Q: A phenylalanine on a strand of the target sits in the middle of this site. The target is large ribosomal subunit protein eL30 from Thermoproteaceae, and the binder is a nanobody.

Target sequence: MSVSVDISRELQVAVTTGRVLVGYKSTKRSILAGQSKMVIIAANAPIAVKNDLEYYAKLAGVPIFIFPGSSLELGAAVRKPFKISAMSIIEPGQSEILKLVGHA

Starting nanobody: EVQLVESGGGLVQPGGSLTLSCAASGFTFISYEMAWYRQAPGKKRELVAGIFGLGFTHYMDSVKGRFTISRDNAKNSVYLQMNSLRAEDTAVYYCARLSPIIVPGDGREVSWGQGTLVTVSS

Folding the sequences together gives this model.
Amino acid sequence: MSVSVDISRELQVAVTTGRVLVGYKSTKRSILAGQSKMVIIAANAPIAVKNDLEYYAKLAGVPIFIFPGSSLELGAAVRKPFKISAMSIIEPGQSEILKLVGHA
Amino acid sequence: EVQLVESGGGLVQPGGSLTLSCAASGFTFISYEMAWYRQAPGKKRELVAGIFGLGFTHYMDSVKGRFTISRDNAKNSVYLQMNSLRAEDTAVYYCARLSPIIVPGDGREVSWGQGTLVTVSS
């Protein structure tokens, strides 16, 4: 059982029972607003996007999970018809995804 | 216990080629990004190339087109094919396992191998 299988299932639960934001701009805004609990970045996210989000997440105390698939696969994992380079967990709902980063 | 064992280093002339290998054990291999780092004398350790479990790769600019990282998930192994070697590629090369989690303040957990020396000299 790989980490990618577990995270995809927990992401789907967060999307259906909690509140998530998708996309680089929305993710960055959620970090800056203090709303983000966790950020997910696709493996093939542009380096500028990755560096920018890592910088602000570090300042805001927000953990990052590097999704072990492409932005197309991350989009598919959350059942969206478009690529997702980054996304933000605002409310996990019934998802246990925050436990994967070892920090409540 | 996480173990990363590098091999394949040696002395090679400029323009030559080497293949580095890393045998990994003690963890679910496909779940982790694997990478090669290098450290030349008097310099900081730097990322050379990385590869995710499903095969996405990235490289530092100075090695693009010359080095190829690959992995064999059935054999729990990572490889670095180094072509067109230059004197500035001389370094100890380290296999690394990178946590998928970046913790604020603590950064990213990395497990290191012992290193294998690559010397490019005429």
């Amino acid at each position: 059982m790989s980490v990618s299988v577990d995270i995809s299932r927990e992401l789907q639960v967060a999307v259906t029972t909690g509140r998530v934001l998708v996309g680089y701009k929305s993710t960055k805004r959620s970090i800056l607003a203090g709303q983000s609990k966790m950020v997910i970045i696709a493996a093939n996210a542009p380096i500028a996007v990755k560096n920018d989000l890592e910088y602000y997440a570090k300042l805001a105390g927000v953990p990052i999970f590097i999704f072990p698939g492409s932005s197309l696969e991350l989009g598919a994992a959350v059942r969206k018809p478009f690529k997702i380079s980054a996304m933000s967990i605002i409310e996990p709902g019934q998802s246990e995804i925050l436990k994967l980063v070892g920090h409540a | 216990e996480v173990q990363l064992v590098e091999s394949g280093g040696g002395l090679v002339q400029p323009g030559g080629s080497l293949t580095l290998s890393c045998a990994a054990s003690g963890f679910t291999f496909i779940s982790y990004e694997m990478a090669w780092y290098r450290q030349a004398p008097g310099k900081k350790r730097e990322l050379v190339a990385g590869i995710f479990g499903l095969g996405f790769t990235h490289y530092m600019d100075s090695v693009k087109g010359r080095f190829t990282i690959s992995r064999d998930n059935a054999k729990n192994s990572v490889y670095l094919q180094m072509n067109s070697l230059r004197a500035e590629d001389t370094a100890v090369y380290y296999c690394a396992r990178l946590s998928p989690i970046i913790v604020p303040g603590d950064g990213r957990e990395v497990s290191w191998g012992q290193g294998t020396l690559v010397t490019v000299s005429s």

How do they meet?

A: That phenylalanine is F65, numbering each chain sequentially rather than by an antibody scheme. The nanobody's CDR3 lies along it, hydrogen bonding to the backbone of target I64 and I66, while CDR2 covers the loops around target A43 and G69. All structures here are computed rather than measured, as is every verdict on whether binding rises, falls or holds. Each mutant is made from and compared with the template, the best design so far.

Q: What does I30→N do in CDR1?

A: Binder I30 has no steady contact with the target. Even so, predicted binding is reduced, and the mutant cannot be placed with confidence. The contacts do not explain the loss.

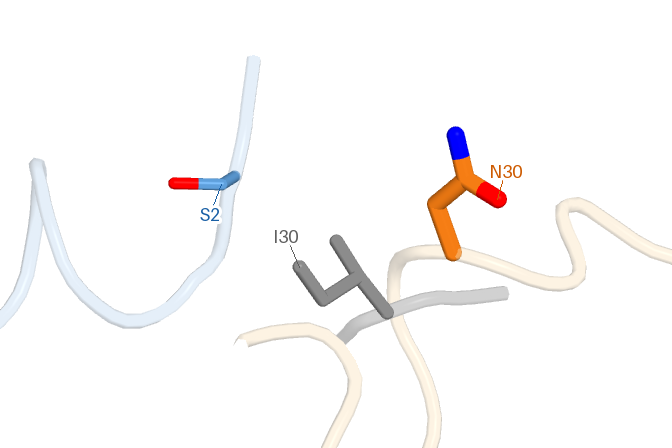
I30→N near target S2, with the old side chain gray, the new one orange and target residues blue. In every panel, a dashed line is a polar contact in that particular model; the text follows the consensus of the predictions, so the two can differ.

Q: And I30→V, at the same position?

A: This trims a carbon from the same unengaged isoleucine. Predicted binding is essentially unchanged, and valine finds no lasting contact either. The starting design remains the template.

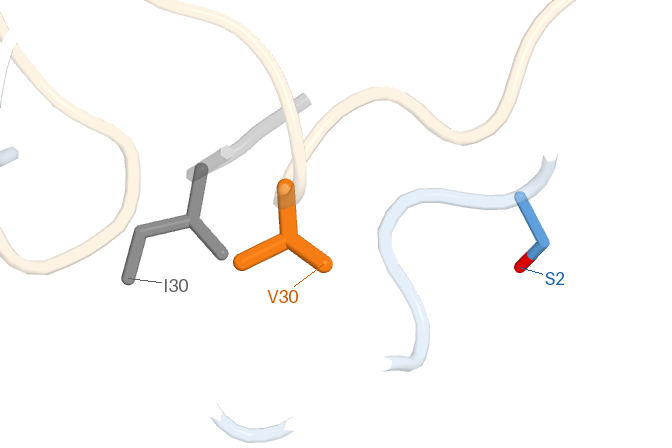
I30→V near target S2.

Q: What about F52→D in CDR2?

A: Binder F52 rests against target A43 and I66. The mutant is predicted to bind more weakly and has no reliable pose. Aspartate probably suits this nonpolar patch poorly, being short and costly to strip of water.

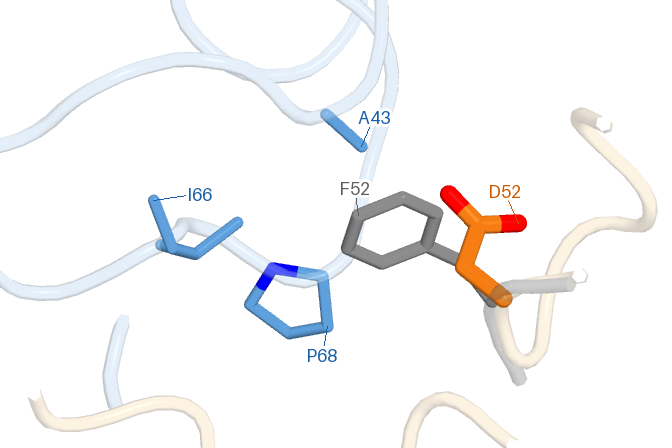
F52→D with target A43, I66 and P68.

Q: How does I101→Y fare in CDR3?

A: Binder I101 sits against target F65 and V101. With tyrosine the modelled interaction gets weaker, and no convincing arrangement emerges. A long, rigid ring may not fit where the target's strand and helix meet.

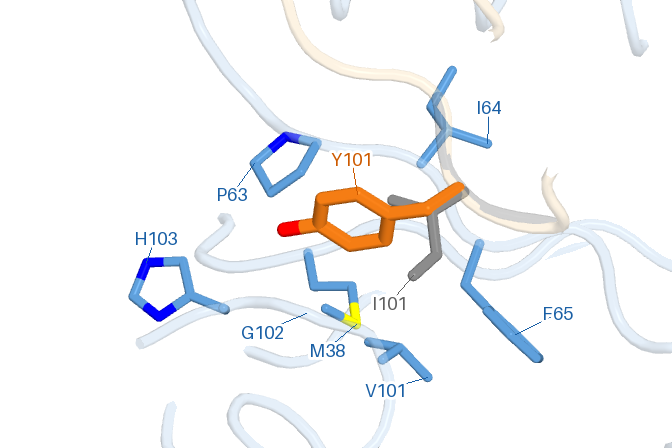
I101→Y among target residues including P63, F65, V101 and H103.

Q: What happens with T28→V + P104→E?

A: Binder T28 makes no consistent contact, while P104 lies on the target loop of G61, V62 and P63. The pair is predicted to impair binding. The pose is uncertain, and neither replacement can be blamed separately.

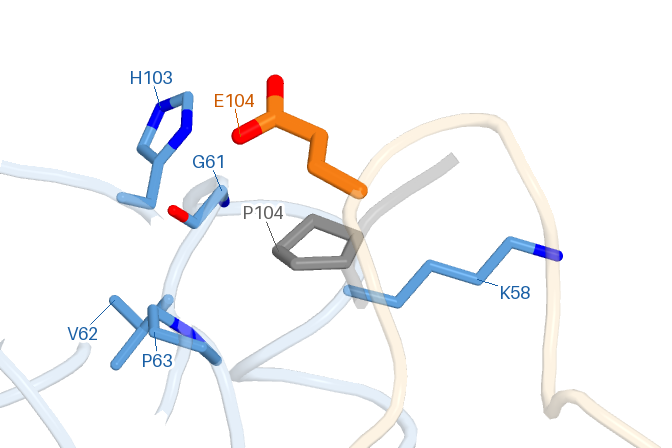
P104→E laid onto the template's pose, near target K58, G61, V62 and P63.

Q: And T28→Y + F56→V?

A: Binder T28 is unengaged, and F56 in CDR2 covers target A43, G69 and S70. This mutant is predicted to bind far more tightly and becomes the template. Y28 only grazes target V3, while V56 keeps the old contacts and adds target N44. Binder L54 also gains contacts with target P68 and E73, including a backbone hydrogen bond to P68. The smaller valine may let CDR2 settle closer, but the credit belongs to the pair.

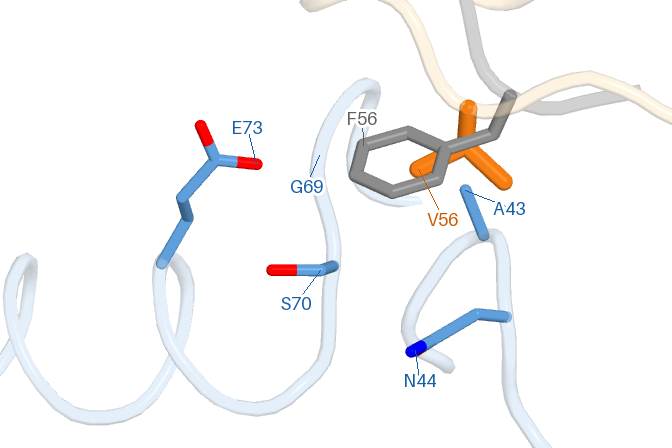
F56→V with target A43, N44, G69, S70 and E73.

Q: What does S31→L do in CDR1?

A: In this template, binder S31 just brushes target P68. Predicted binding is improved, so L31 is carried forward. Leucine reaches target V3 and F65, plausibly burying nonpolar surface that a small, polar serine cannot cover.

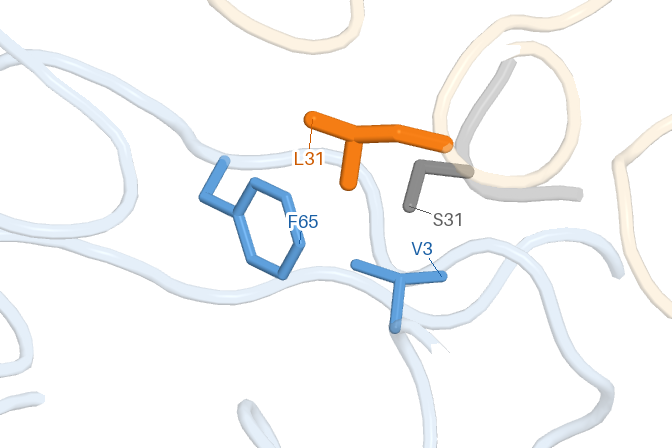
S31→L with target V3 and F65.

Q: How about P100→G in CDR3?

A: Binder P100 presses on target F65 and forms a backbone hydrogen bond with target I66. The modelled interaction gets much weaker. Glycine keeps the hydrogen bond, but both it and binder I101 lose touch with F65. Proline's ring likely supplies packing and also holds the loop in shape.

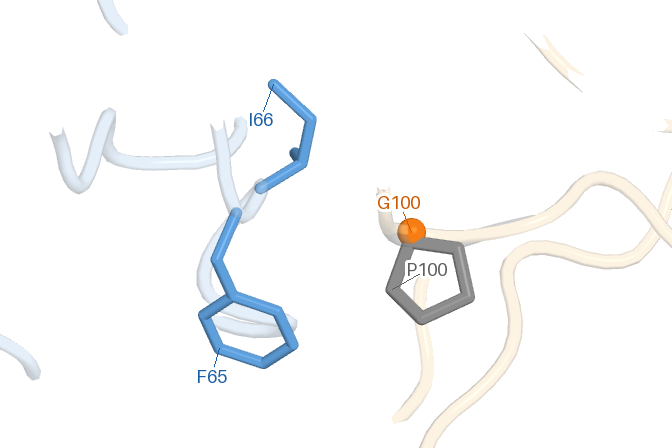
P100→G with target F65 and I66.

Q: What comes of F52→Q + P104→L?

A: Binder F52 now contacts target A43, I66 and P68, and P104 covers target G61 through P63. Predicted binding is greatly reduced. Q52 retains A43 and P68 but loses I66, while L104 leaves its loop and only skims target K58. Binder G53 gains a backbone hydrogen bond to target P68, apparently too little to offset the lost packing. Either replacement could be responsible.

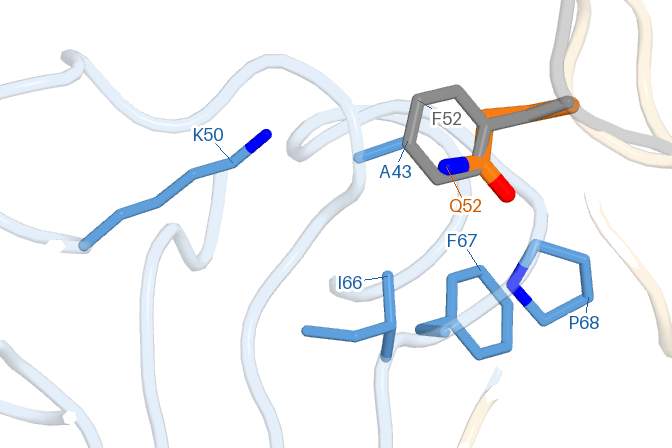
F52→Q with target A43, K50, I66, F67 and P68.

Q: Back in CDR1, what about I30→R?

A: In the current template, binder I30 leans on target V3. Predicted binding stays about the same, so isoleucine is kept. Arginine makes only glancing contact with target P68, which suggests that this position's contact with V3 matters little.

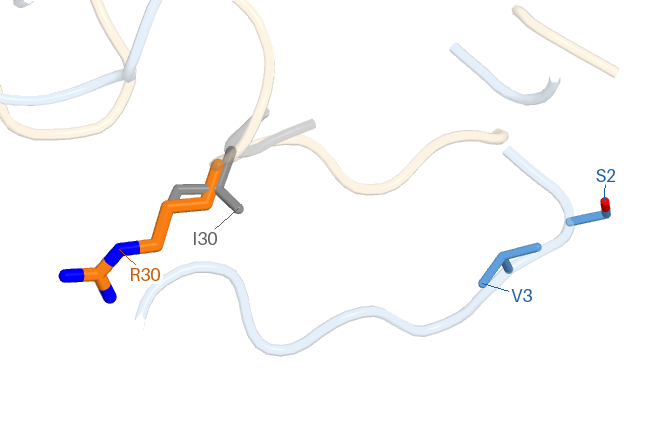
I30→R near target S2 and V3.

Q: What does G53→M do in CDR2?

A: Binder G53 lightly touches target P68. The mutant is predicted to bind much more weakly, with no dependable pose. The loop may lack room for a side chain here, or need backbone angles that glycine adopts most easily.

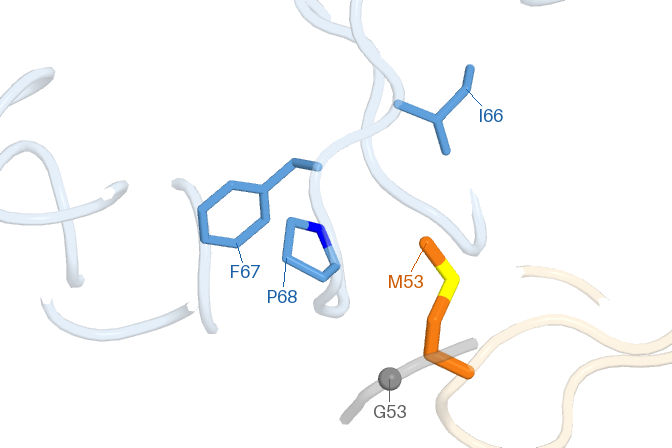
G53→M with target I66, F67 and P68.

Q: And P104→Q on its own?

A: Binder P104 lies against target G61, V62 and P63. The modelled interaction holds roughly steady, and the template keeps proline. Glutamine only grazes target K58 and G61, and binder I102 loses its packing against target I66. The proline's contacts thus seem dispensable, though that does not show that glutamate or leucine is harmless.

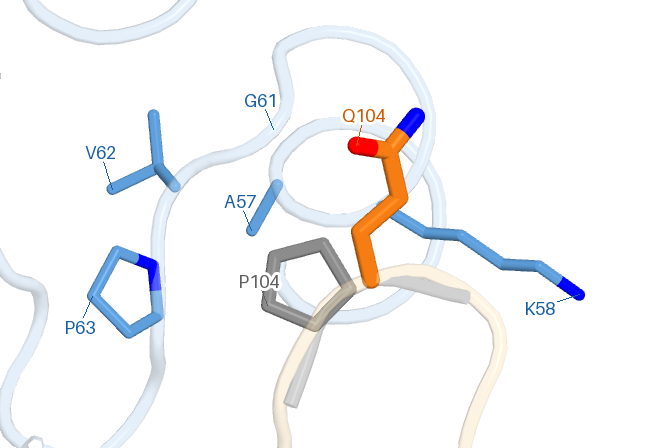
P104→Q with target K58, G61, V62 and P63.

Q: How does G55→L fare?

A: Binder G55, in CDR2, has only marginal contact with target P68. Leucine is predicted to impair binding severely, and the complex cannot be modelled with confidence. As at binder position 53, loop shape or crowding is a likelier cause than a lost contact.

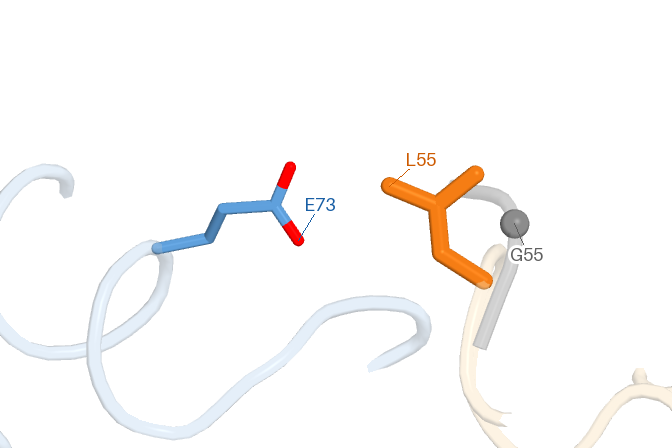
G55→L laid onto the template's pose, near target E73.

Q: What about L54→N + P100→A?

A: Binder L54 touches target P68, G69 and E73, with a backbone hydrogen bond to P68. Binder P100 meets target F65 and bonds to I66. Predicted binding is sharply reduced, leaving no trustworthy pose. Nonpolar packing may suffer in both CDR2 and CDR3, but the effects cannot be separated.

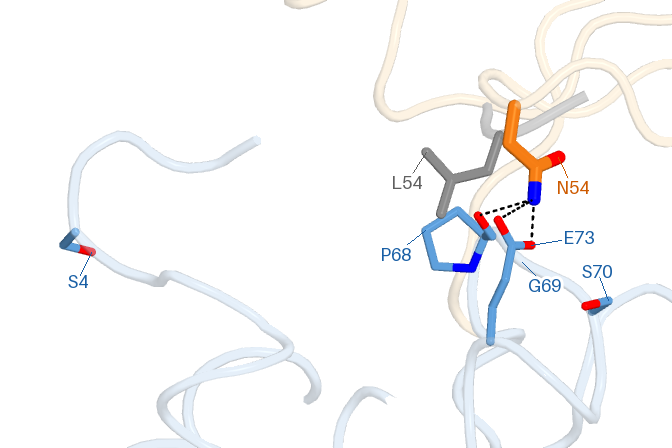
L54→N with target S4, P68, G69, S70 and E73.

Q: And V56→H + P100→Y?

A: Binder V56 contacts target A43, N44 and S70, while P100 engages target F65 and I66. The modelled interaction gets far weaker. H56 keeps A43 and N44 but loses S70. Y100 keeps proline's contacts and adds target L100, and binder G53 gains a backbone hydrogen bond to target P68. These contacts hardly explain so large a drop; the bulk of either ring may strain the fit.

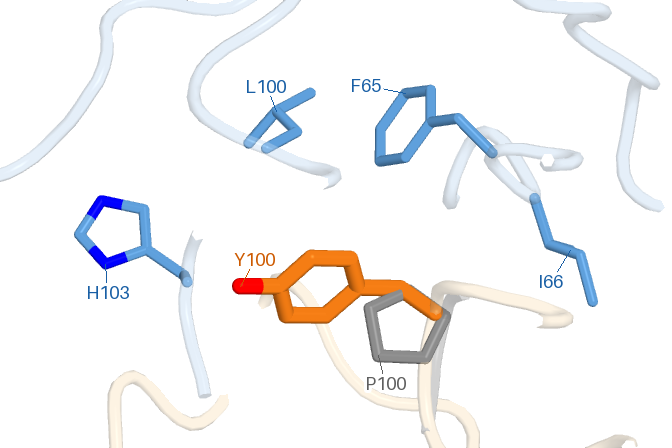
P100→Y with target F65, I66, L100 and H103.

Q: What happens with Y28→T + L54→N?

A: Binder Y28 now rests on target V3, and L54 on target P68, G69 and E73. The mutant is predicted to bind far more weakly, and its placement is uncertain. Both mutants containing N54 fare badly, which casts suspicion on it, but neither tests it alone.

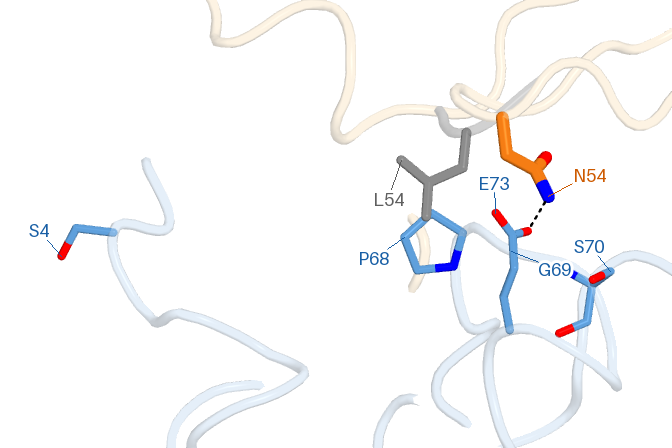
L54→N beside target S4, P68, G69, S70 and E73.

Q: What does D106→R do in CDR3?

A: Binder D106 has no stable contact with the target. The modelled interaction gets stronger, and R106 joins the template. Arginine makes no stable contact either, so the contacts do not explain the gain. Reversing the charge might alter longer-range electrostatics or the loop's preferred shape.

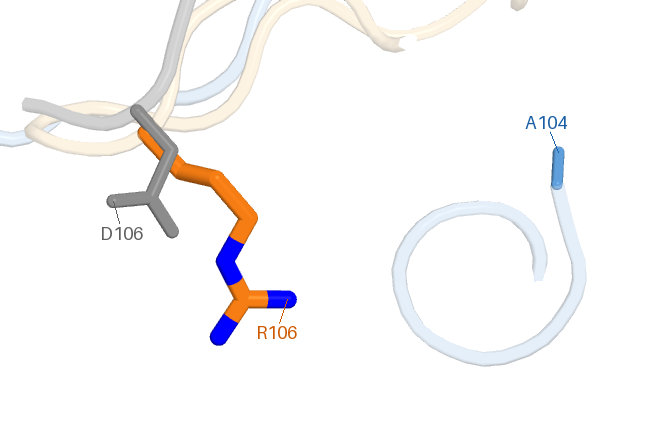
D106→R near target A104.

Q: And P100→S?

A: Binder P100 here touches target F65 and A104 and keeps its backbone hydrogen bond to I66. Serine is predicted to impair binding greatly. It preserves that bond and the F65 contact, losing only A104. Taken with the glycine result, this suggests that proline's rigid ring provides something that merely touching F65 does not.

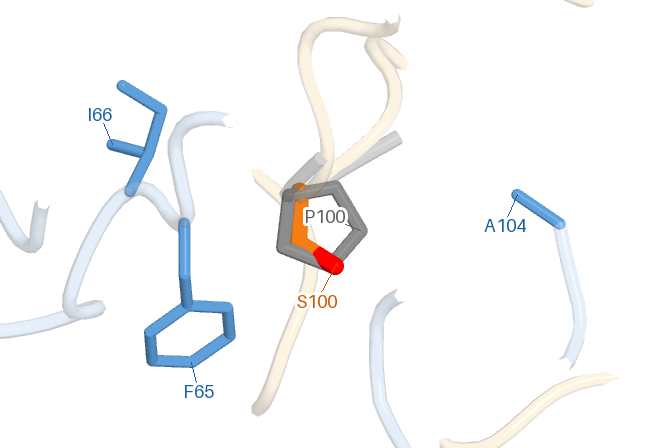
P100→S with target F65, I66 and A104.

Q: Which design comes out best overall?

A: The one carrying T28→Y + S31→L + F56→V + D106→R. It is predicted to bind far more tightly than the start, and its interface is modelled with confidence.

Its sequence: EVQLVESGGGLVQPGGSLTLSCAASGFYFILYEMAWYRQAPGKKRELVAGIFGLGVTHYMDSVKGRFTISRDNAKNSVYLQMNSLRAEDTAVYYCARLSPIIVPGRGREVSWGQGTLVTVSS

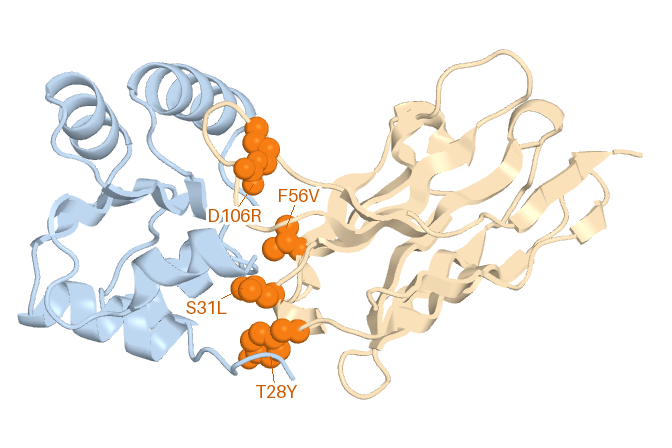
The whole final complex, with the target pale blue, the binder pale orange and side chains that differ from the start as orange spheres.

Q: So what does this target want from a binder?

A: The predictions favor nonpolar side chains arranged around backbone hydrogen bonds. In CDR3, P100 and I102 pair with the backbone of target I66 and I64, and I101 lies against target F65, L100 and V101. Position 100 does best as proline, and position 101 prefers isoleucine to tyrosine. From CDR1, leucine at 31 extends the nonpolar cover over target I7 and F65.

In CDR2, they favor an aromatic F52 against target A43, I66 and P68. They also favor L54 across target P68, G69 and E73, and a compact V56 beside target A43 and N44, although the evidence for these, as for binder Y28, comes only from paired replacements. At the margin, arginine is preferred to aspartate at binder position 106, while 104 tolerates glutamine and 30 tolerates valine or arginine, though not asparagine.

The changes to avoid in the binder, by these predictions, are replacing P100, putting aspartate at 52 or tyrosine at 101, and adding bulky side chains in place of G53 or G55.